# Fitting an antibody to a helical face of a PadR regulator

How can an antibody grip a surface where charged and greasy side chains lie side by side? Burying a carboxylate strips away its water and calls for a polar partner, while a nonpolar neighbor needs a close fit. This is the problem posed by a helical, acid-rich site on a PadR family transcriptional regulator from Eubacteriales.

Target sequence: MARGRSNFKMGTVEMIVLFLLQKQNLYGYQLTTLIKKQSNGNVIVTESTLYPTLYKLLKNGYISDREMPIGKRRIRVYYHLEDAGKDCLADLLEDYHEITVGIERILTSNLEFTEGKDESGD

Starting antibody Fv: VH: EVQLQQSGAELVRPGALVKLSCKASGFTFSSAYMHWVKQRPEQGLEWIGRIRPRKGKIIYDPKFQGKASITADTSSNTAYLQLSSLTSEDTAVYYCARPSLATYFRPLAYWGQGTSVTVSS VL: DIQMTQSPASLSVSVGETVTITCRASENIIKYLAWYQQKQGKSPQLLVYAASNLADGVPSRFSGSGSGTQYSLKINSLQSEDFGNYYCQHNIVGLPSTFGGGTKLEIK

Here is the predicted structure of the unmutated complex.
């Protein structure tokens, strides 16, 4: 299993970010921290992956952002899941479900073969 | 707060058609899934099918193909179950339900109160 | 279609006893299994999802287990409010879902 840096996870970062945002508004450090914590360190999303993903989600109107001053010169940007983003998440979850269920059934099946004959009429 | 409000009881004759409604509130209806479940008197639960309102994507149990028609109207946040060619076998309580969106596995966490349909000659 | 065979069909037991209800799937459902409780005259309520996760507010005396085609619901130290009907359901995405035949849990 990849340890959070493999290309295996590339198509899922949008889905994971949208999923976390449906529970509350979050800022970038919270997103990276939650992903690492909830995956027991098996999924790690770096800033170089996260912020391009957030930009794409913002551009498409799936999320919105709000700057919030904290302390003396620091700004924290919170992200919010929009209704269009909820619909996008539903699509992404459906696709992921179908693929992973198919894969899991393959990986957990007991396969029996009869001497290499898959196309035998008999 | 998620709420599913179903239409009132129906008394109908064999061969007729009935359309039941389930009005949703407290969530984004267009992107959710809406399920329909049948329960005959003193019998178990039977899954009829589900729809995703925005996409119009529907899956039916094969047993209900041709009997049930599931639709949704996103402008009124209402899902519908239409039952055709009614027989005594269709006498049942019909539930609408929505899966939890808080979990990947999507169990049916929210249920309407049920609509009783009685088919009698 | 994936068929769900639930047993027993009914149980007559006393408060304080431990009960186990089983559900067998005709195919591997990879823990896409939920349990529901339905009290007389009420809508079903979710108890367990993903085979073993308790829904919010469900007492810890309930537990689910299983994998592959074999699943069970266990109720430890049964309480008077636990009597009613219990149903399993597979909910694999993209396939028609099915319920088990149900188990009626009655007071002895």
């Amino acid at each position: 299993m990849a340890r959070g840096r493999s290309n295996f996870k590339m198509g899922t970062v949008e889905m994971i970010v949208l999923f976390l945002l449906q529970k509350q508004n979050l800022y970038g450090y919270q997103l990276t921290t939650l992903i690492k914590k909830q995956s027991n360190g098996n999924v790690i999303v770096t800033e170089s992956t996260l912020y391009p993903t957030l930009y794409k989600l913002l551009k498409n109107g799936y999320i919105s952002d709000r700057e919030m001053p904290i302390g003396k010169r620091r700004i924290r940007v919170y992200y919010h899941l929009e209704d269009a983003g909820k619909d996008c998440l539903a699509d992404l979850l459906e696709d992921y479900h179908e693929i992973t269920v198919g894969i899991e059934r393959i990986l957990t099946s007991n396969l029996e073969f009869t001497e290499g004959k898959d196309e035998s009429g008999d | 707060e998620v709420q599913l409000q179903q239409s009132g009881a129906e008394l109908v004759r064999p061969g007729a058609l009935v359309k039941l409604s389930c009005k949703a509130s407290g969530f984004t209806f267009s992107s959710a899934y809406m399920h329909w479940v049948k329960q005959r008197p003193e019998q178990g639960l039977e899954w009829i099918g589900r729809i995703r309102p925005r996409k119009g994507k529907i899956i039916y149990d094969p047993k209900f193909q041709g009997k049930a028609s599931i639709t949704a109207d996103t402008s009124s946040n209402t899902a519908y179950l239409q039952l055709s060619s009614l027989t005594s076998e269709d006498t049942a309580v019909y539930y609408c339900a929505r899966p939890s969106l808080a979990t990947y596995f999507r169990p049916l966490a929210y249920w309407g109160q049920g609509t009783s349909v009685t088919v009698s000659s | 279609d994936i068929q769900m065979t639930q047993s027993p069909a009914s149980l007559s037991v006393s408060v304080g006893e431990t009960v186990t209800i089983t559900c067998r799937a005709s195919e591997n459902i990879i823990k896409y299994l939920a349990w529901y409780q339905q009290k007389q005259g009420k809508s079903p309520q979710l108890l367990v999802y993903a085979a073993s996760n308790l829904a919010d507010g469900v007492p810890s005396r309930f537990s689910g287990s299983g994998s592959g085609t074999q699943y069970s619901l266990k109720i430890n130290s049964l309480q008077s409010e636990d009597f009613g009907n219990y149903y399993c359901q597979h909910n694999i995405v993209g396939l028609p879902s099915t319920f088990g035949g149900g188990t009626k849990l009655e007071i002895k």

Every structure and binding outcome here is computed, with no measurement behind it. Residues are numbered sequentially along each chain, not by an antibody scheme. Each mutant is made from, and compared with, the parent sequence, meaning the best design so far.

## Mutant 1

What happens to affinity when heavy-chain Ser30Lys and Arg52Glu and light-chain Tyr32Ile are introduced?

Predicted affinity falls, and the parent sequence stays. In the parent, heavy-chain Arg52 in CDR-H2 forms salt bridges with target Asp87, Asp91 and Glu94. Light-chain Tyr32 rests on target His97 and Val101, while heavy-chain Ser30 only grazes the site. The mutant cannot be placed reliably on the target. Repulsion between the new glutamate and the target's acids is a plausible cause, though the other changes may contribute.

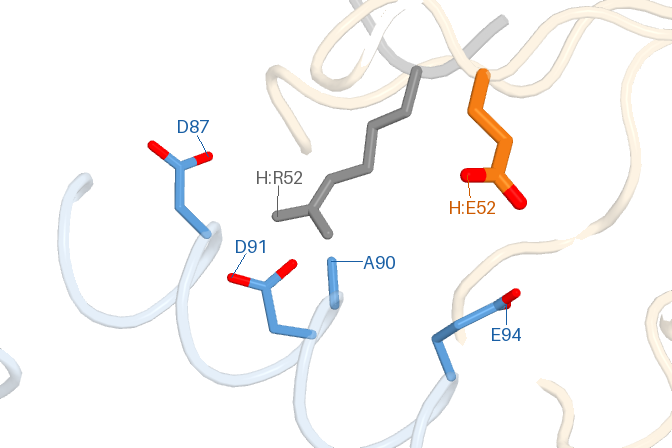
Heavy-chain Arg52Glu, with the old side chain gray, the new one orange, and target Asp87, Ala90, Asp91 and Glu94 blue. Only one of the repeated predictions is pictured each time, with dashes for its possible hydrogen bonds; a bond that most other predictions lack is treated as absent in the text.

## Mutant 2

If a mutant with heavy-chain Arg50Leu, Ala102Val and Tyr104Phe were built, would it beat the parent sequence?

Probably not; they are predicted to be about even, so the parent stays. Heavy-chain Leu50 gives up arginine's salt bridge to target Glu94, and Val102 in CDR-H3 remains at the edge of contact. Heavy-chain Phe104 loses the hydrogen bond to target Thr100, but still lies against Tyr96 and His97 and adds Leu93. Either the lost polar contacts matter little or the new packing offsets them.

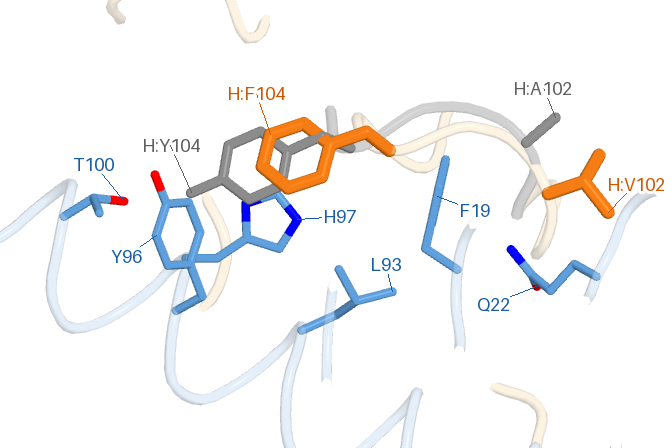
Heavy-chain Tyr104Phe and Ala102Val with target Phe19, Gln22, Leu93, Tyr96, His97 and Thr100.

## Mutant 3

Can heavy-chain Ser31Tyr, Lys57Glu and Leu101Phe, with light-chain Ile30Gly, let a mutant out-bind the parent sequence?

No, it is predicted to fall short and is set aside. In the parent, heavy-chain Ser31 sits against target Asp87, Lys57 pairs with target Glu94, and the Leu101 backbone bonds to target Gln22. Light-chain Ile30 covers target Val101 and Glu104. No dependable bound structure emerges for the mutant, so added bulk, reversed charge and lost packing all remain possible explanations.

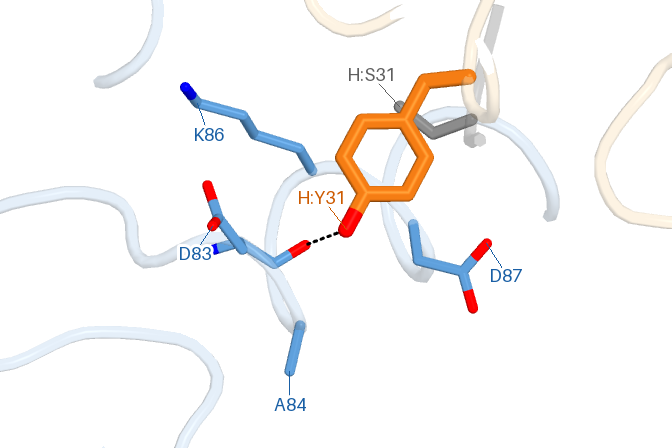
Heavy-chain Ser31Tyr with target Asp83, Ala84, Lys86 and Asp87.

## Mutant 4

What's the binding verdict on heavy-chain Tyr33Lys, Arg52His and Tyr104Thr?

Unfavorable: weaker predicted binding, so the parent remains. Heavy-chain Tyr33 and Arg52 both engage target Glu94 in the parent, and heavy-chain Tyr104 lies against target Tyr96 and His97. The mutant's placement is too uncertain to read contacts from. Histidine is shorter than arginine and mostly neutral, and threonine has no ring, so both charge pairing and packing may suffer.

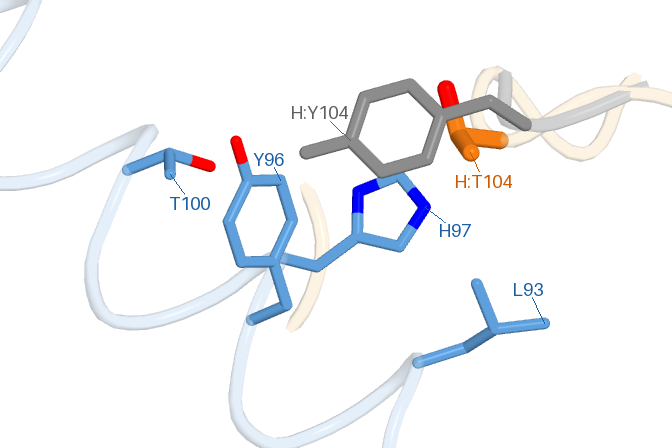
Heavy-chain Tyr104Thr, laid onto the parent's pose, with target Leu93, Tyr96, His97 and Thr100.

## Mutant 5

Is a mutant with heavy-chain Ala102Leu and light-chain Ile30Leu and Asn91Asp a stronger or weaker binder than the parent sequence?

Stronger, by prediction, and it becomes the parent. Heavy-chain Leu102 rests against target Gln22, whereas alanine hardly reaches the surface. Light-chain Leu30 in CDR-L1 keeps contact with target Glu104 but leaves Val101, and light-chain Asp91 just brushes target His97. The longer heavy-chain side chain may fill empty space, although its effect cannot be separated from the others.

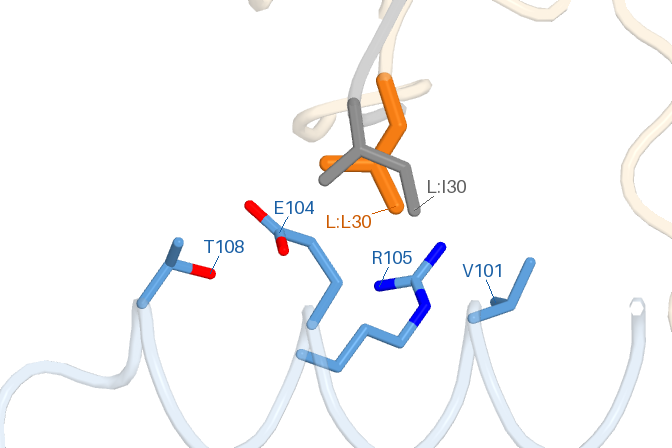
Light-chain Ile30Leu with target Val101, Glu104, Arg105 and Thr108.

## Mutant 6

What happens to affinity with heavy-chain Ser31Lys, Arg52His and Leu101Gly?

Computed affinity falls sharply, and the changes are dropped. In the parent, heavy-chain Ser31 fits against target Lys86 and Asp87, Arg52 bridges target Asp91 and Glu94, and Leu101 bonds to target Gln22 through its backbone. As with the earlier replacements of Arg52, no trustworthy complex appears, which suggests that this arginine is an anchor. The new lysine could also repel target Lys86, and glycine could loosen CDR-H3.

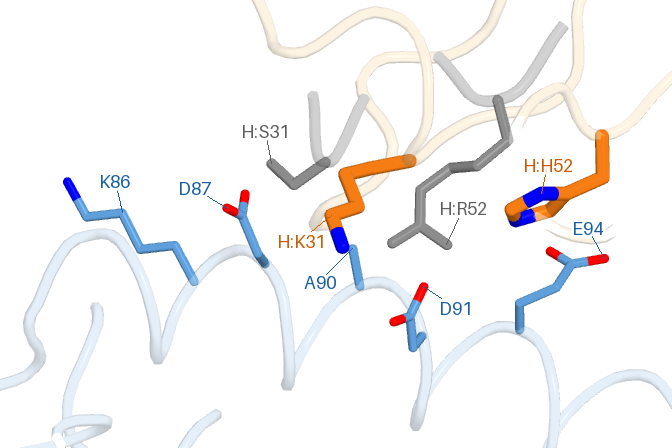
Heavy-chain Ser31Lys and Arg52His with target Lys86, Asp87, Ala90, Asp91 and Glu94.

## Mutant 7

Would a mutant built with heavy-chain Tyr33Val and light-chain Asn28Gln and Ile92Val beat the parent sequence?

Probably not; it is expected to fall short, and the parent stands. Heavy-chain Val33 loses tyrosine's hydrogen bond and packing with target Glu94, and light-chain Val92 only skims target Val101, which isoleucine covers. Light-chain Gln28 gains a backbone hydrogen bond with target Arg105, apparently too little to repay the shortened side chains.

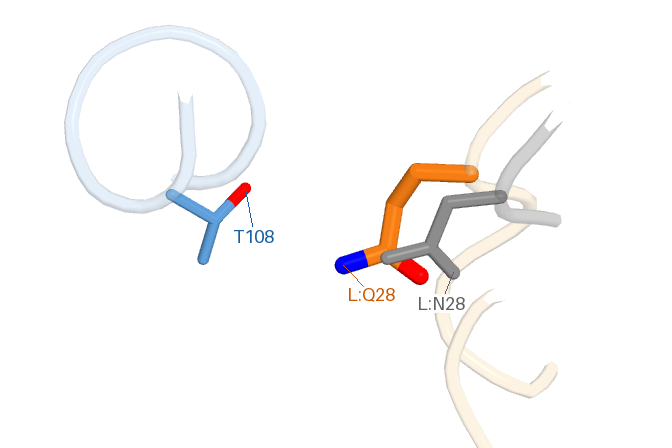
Light-chain Asn28Gln with target Thr108.

## Mutant 8

Can a mutant with heavy-chain Ser30Thr, Ser31Thr and Pro99Val out-bind the parent sequence?

Yes, it is predicted to, and it becomes the parent. In CDR-H1, Thr30 keeps serine's hydrogen bond to target Asp87, while Thr31 stays against target Lys86 and Asp87 but loses a backbone bond. Heavy-chain Val99, like proline, makes no lasting contact.

The gains appear in CDR-H3, where Leu101 now meets target Ala90, and Leu102 meets target Lys86 and takes over the backbone bond to target Gln22. Removing proline may let this loop settle differently, but the threonines could also be responsible.

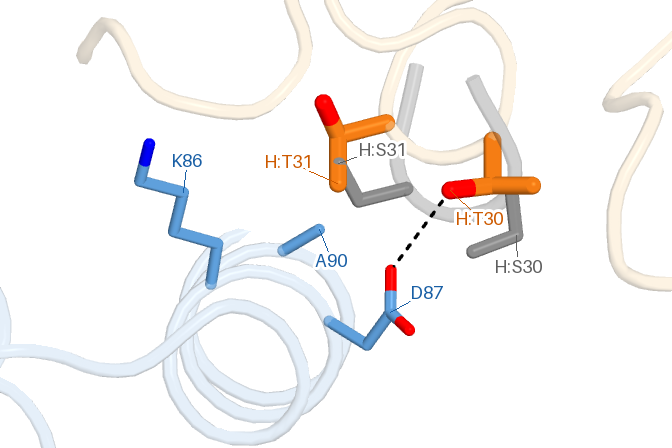
Heavy-chain Ser31Thr and Ser30Thr with target Lys86, Asp87 and Ala90.

## Mutant 9

What's the verdict on heavy-chain Thr30Ser, Arg54Pro and Leu101Tyr?

Unfavorable: much weaker modelled binding, so none is kept. Heavy-chain Pro54 forfeits arginine's salt bridge to target Asp91, Tyr101 loses leucine's contact with target Ala90, and Ser30 lacks the bond to target Asp87. Serine makes that bond in an earlier parent, so the lost charge, proline's rigid backbone or tyrosine's bulk seem likelier causes.

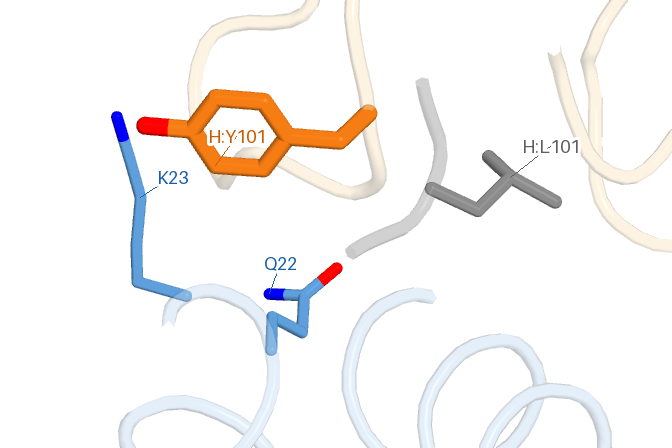
Heavy-chain Leu101Tyr, with the parent laid onto the new pose, beside target Gln22 and Lys23.

## Mutant 10

Do heavy-chain Lys55Arg and Arg106Gln make a stronger or weaker binder than the parent sequence?

Stronger, in the prediction, and both carry forward. Heavy-chain Lys55 pairs only with target Asp91, whereas arginine also reaches Glu94 and Asp95. Its broad guanidinium group is well suited to spanning neighboring carboxylates. Heavy-chain Gln106 replaces glancing contacts with a hydrogen bond to target His97, although light-chain Tyr32 loses its own bond there. Either change, or both, may supply the gain.

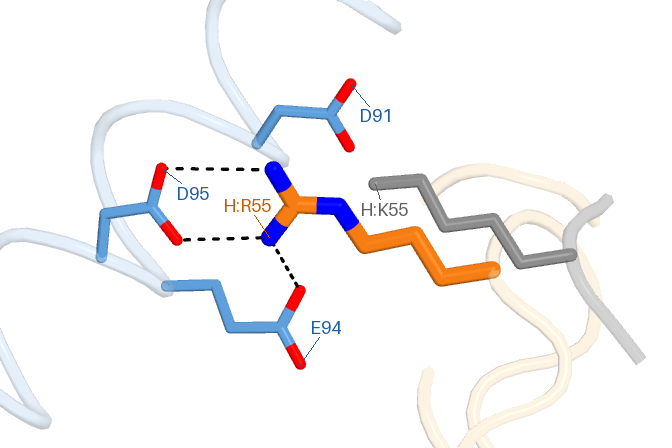
Heavy-chain Lys55Arg with target Asp91, Glu94 and Asp95.

## Mutant 11

How does affinity respond to heavy-chain Arg55Ser and light-chain Leu30Ser?

Predicted affinity falls, leaving the parent in place. Heavy-chain Ser55, short and uncharged, loses the salt bridges to target Asp91, Glu94 and Asp95. Light-chain Ser30 trades packing against target Glu104 for a hydrogen bond, which seems insufficient compensation.

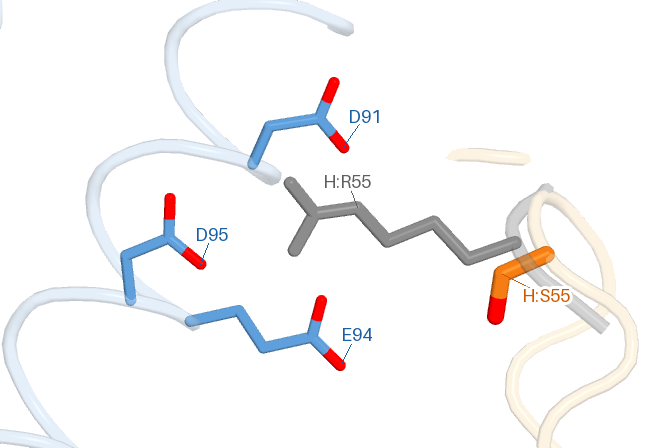
Heavy-chain Arg55Ser with target Asp91, Glu94 and Asp95.

## Mutant 12

Assuming a mutant with heavy-chain Leu102Ala and light-chain Leu30Trp were built, would it beat the parent sequence?

Probably not; it is predicted to fall far short and is discarded. Heavy-chain Ala102 keeps the backbone bond to target Gln22 but loses leucine's fit against Lys86, Leu89 and Ala90. Light-chain Trp30 contacts target Arg105 as well as Glu104. Lost nonpolar packing is the simplest reading, though the large tryptophan may carry a cost of its own.

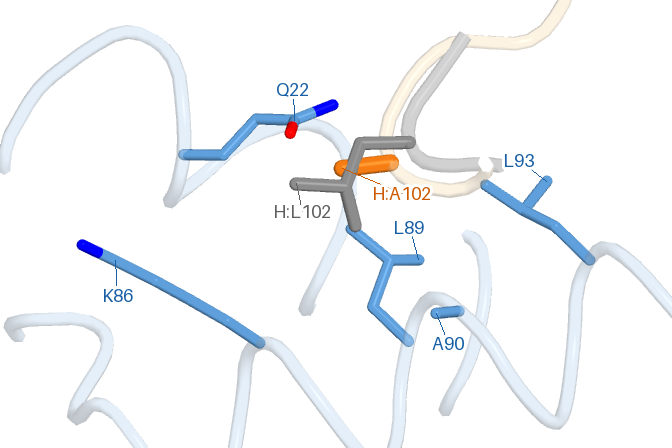
Heavy-chain Leu102Ala with target Gln22, Lys86, Leu89, Ala90 and Leu93.

## Mutant 13

Can a mutant with light-chain Asn28Phe, Leu30Phe, Val93Phe and Leu95Arg out-bind the parent sequence?

No, its computed binding is far weaker, and the parent stays. Light-chain Phe30 and Phe93 broaden their contacts, while Phe28 merely grazes target Thr108. However, light-chain Arg95 brings positive charge close to target Arg105, and heavy-chain Thr30 loses its bond to target Asp87. Repulsion and a disturbed fit may outweigh the extra aromatic packing.

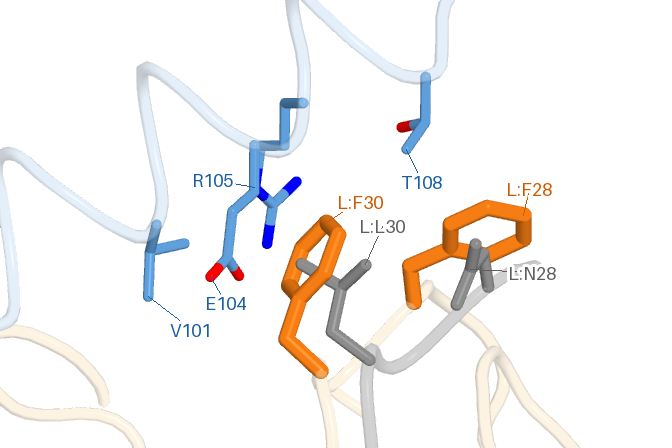
Light-chain Leu30Phe and Asn28Phe with target Val101, Glu104, Arg105 and Thr108.

## Mutant 14

What's the binding verdict on heavy-chain Phe29Ile and Ala109Asp with light-chain Ile92Thr and Val93Ile?

Favorable: stronger predicted binding, and all are kept. In CDR-L3, Ile93 retains valine's contact with target His97 and extends to Glu98, while Thr92 loosens contact with target Val101. Neither heavy-chain position touches the target steadily, before or after. Isoleucine's extra reach may help, but the contacts do not fully explain the gain.

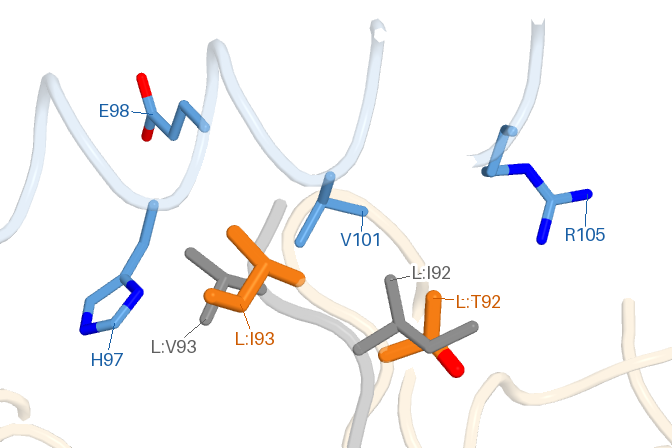
Light-chain Val93Ile and Ile92Thr with target His97, Glu98, Val101 and Arg105.

## What does this target want from a binder?

Mutant 14, which also carries the changes from mutants 5, 8 and 10, is the best design overall. It is predicted to bind far better than the start, through a confidently modelled interface.

Its sequence: VH: EVQLQQSGAELVRPGALVKLSCKASGFTITTAYMHWVKQRPEQGLEWIGRIRPRRGKIIYDPKFQGKASITADTSSNTAYLQLSSLTSEDTAVYYCARVSLLTYFQPLDYWGQGTSVTVSS VL: DIQMTQSPASLSVSVGETVTITCRASENILKYLAWYQQKQGKSPQLLVYAASNLADGVPSRFSGSGSGTQYSLKINSLQSEDFGNYYCQHDTIGLPSTFGGGTKLEIK

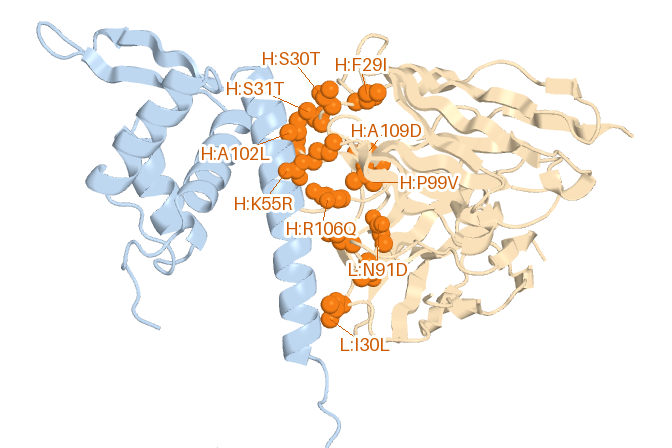
The whole final complex, with the target pale blue, the binder pale orange and side chains that differ from the start as orange spheres.

The predictions favor arginines at heavy-chain 52, 54 and 55, facing the target's acidic strip of Asp87, Asp91, Glu94 and Asp95. Small hydroxyl-bearing residues at heavy-chain 30 and 31 and tyrosine at 33 support them. In CDR-H3, leucines at 101 and 102 cover the patch around target Ala90, and an aromatic ring at heavy-chain 104 meets target His97. On the light chain, the favored design places Glu27 by target Arg105, Leu30 on target Glu104, Tyr32 on target Val101 and Ile93 on target His97 and Glu98.

Because the changes come in groups, each preference is an inference. With that caution, the predictions argue against acids in CDR-H2, positive charge beside target Arg105, shortening heavy-chain Tyr33 or Leu102, and putting either tiny or aromatic residues at heavy-chain 101 or light-chain 30.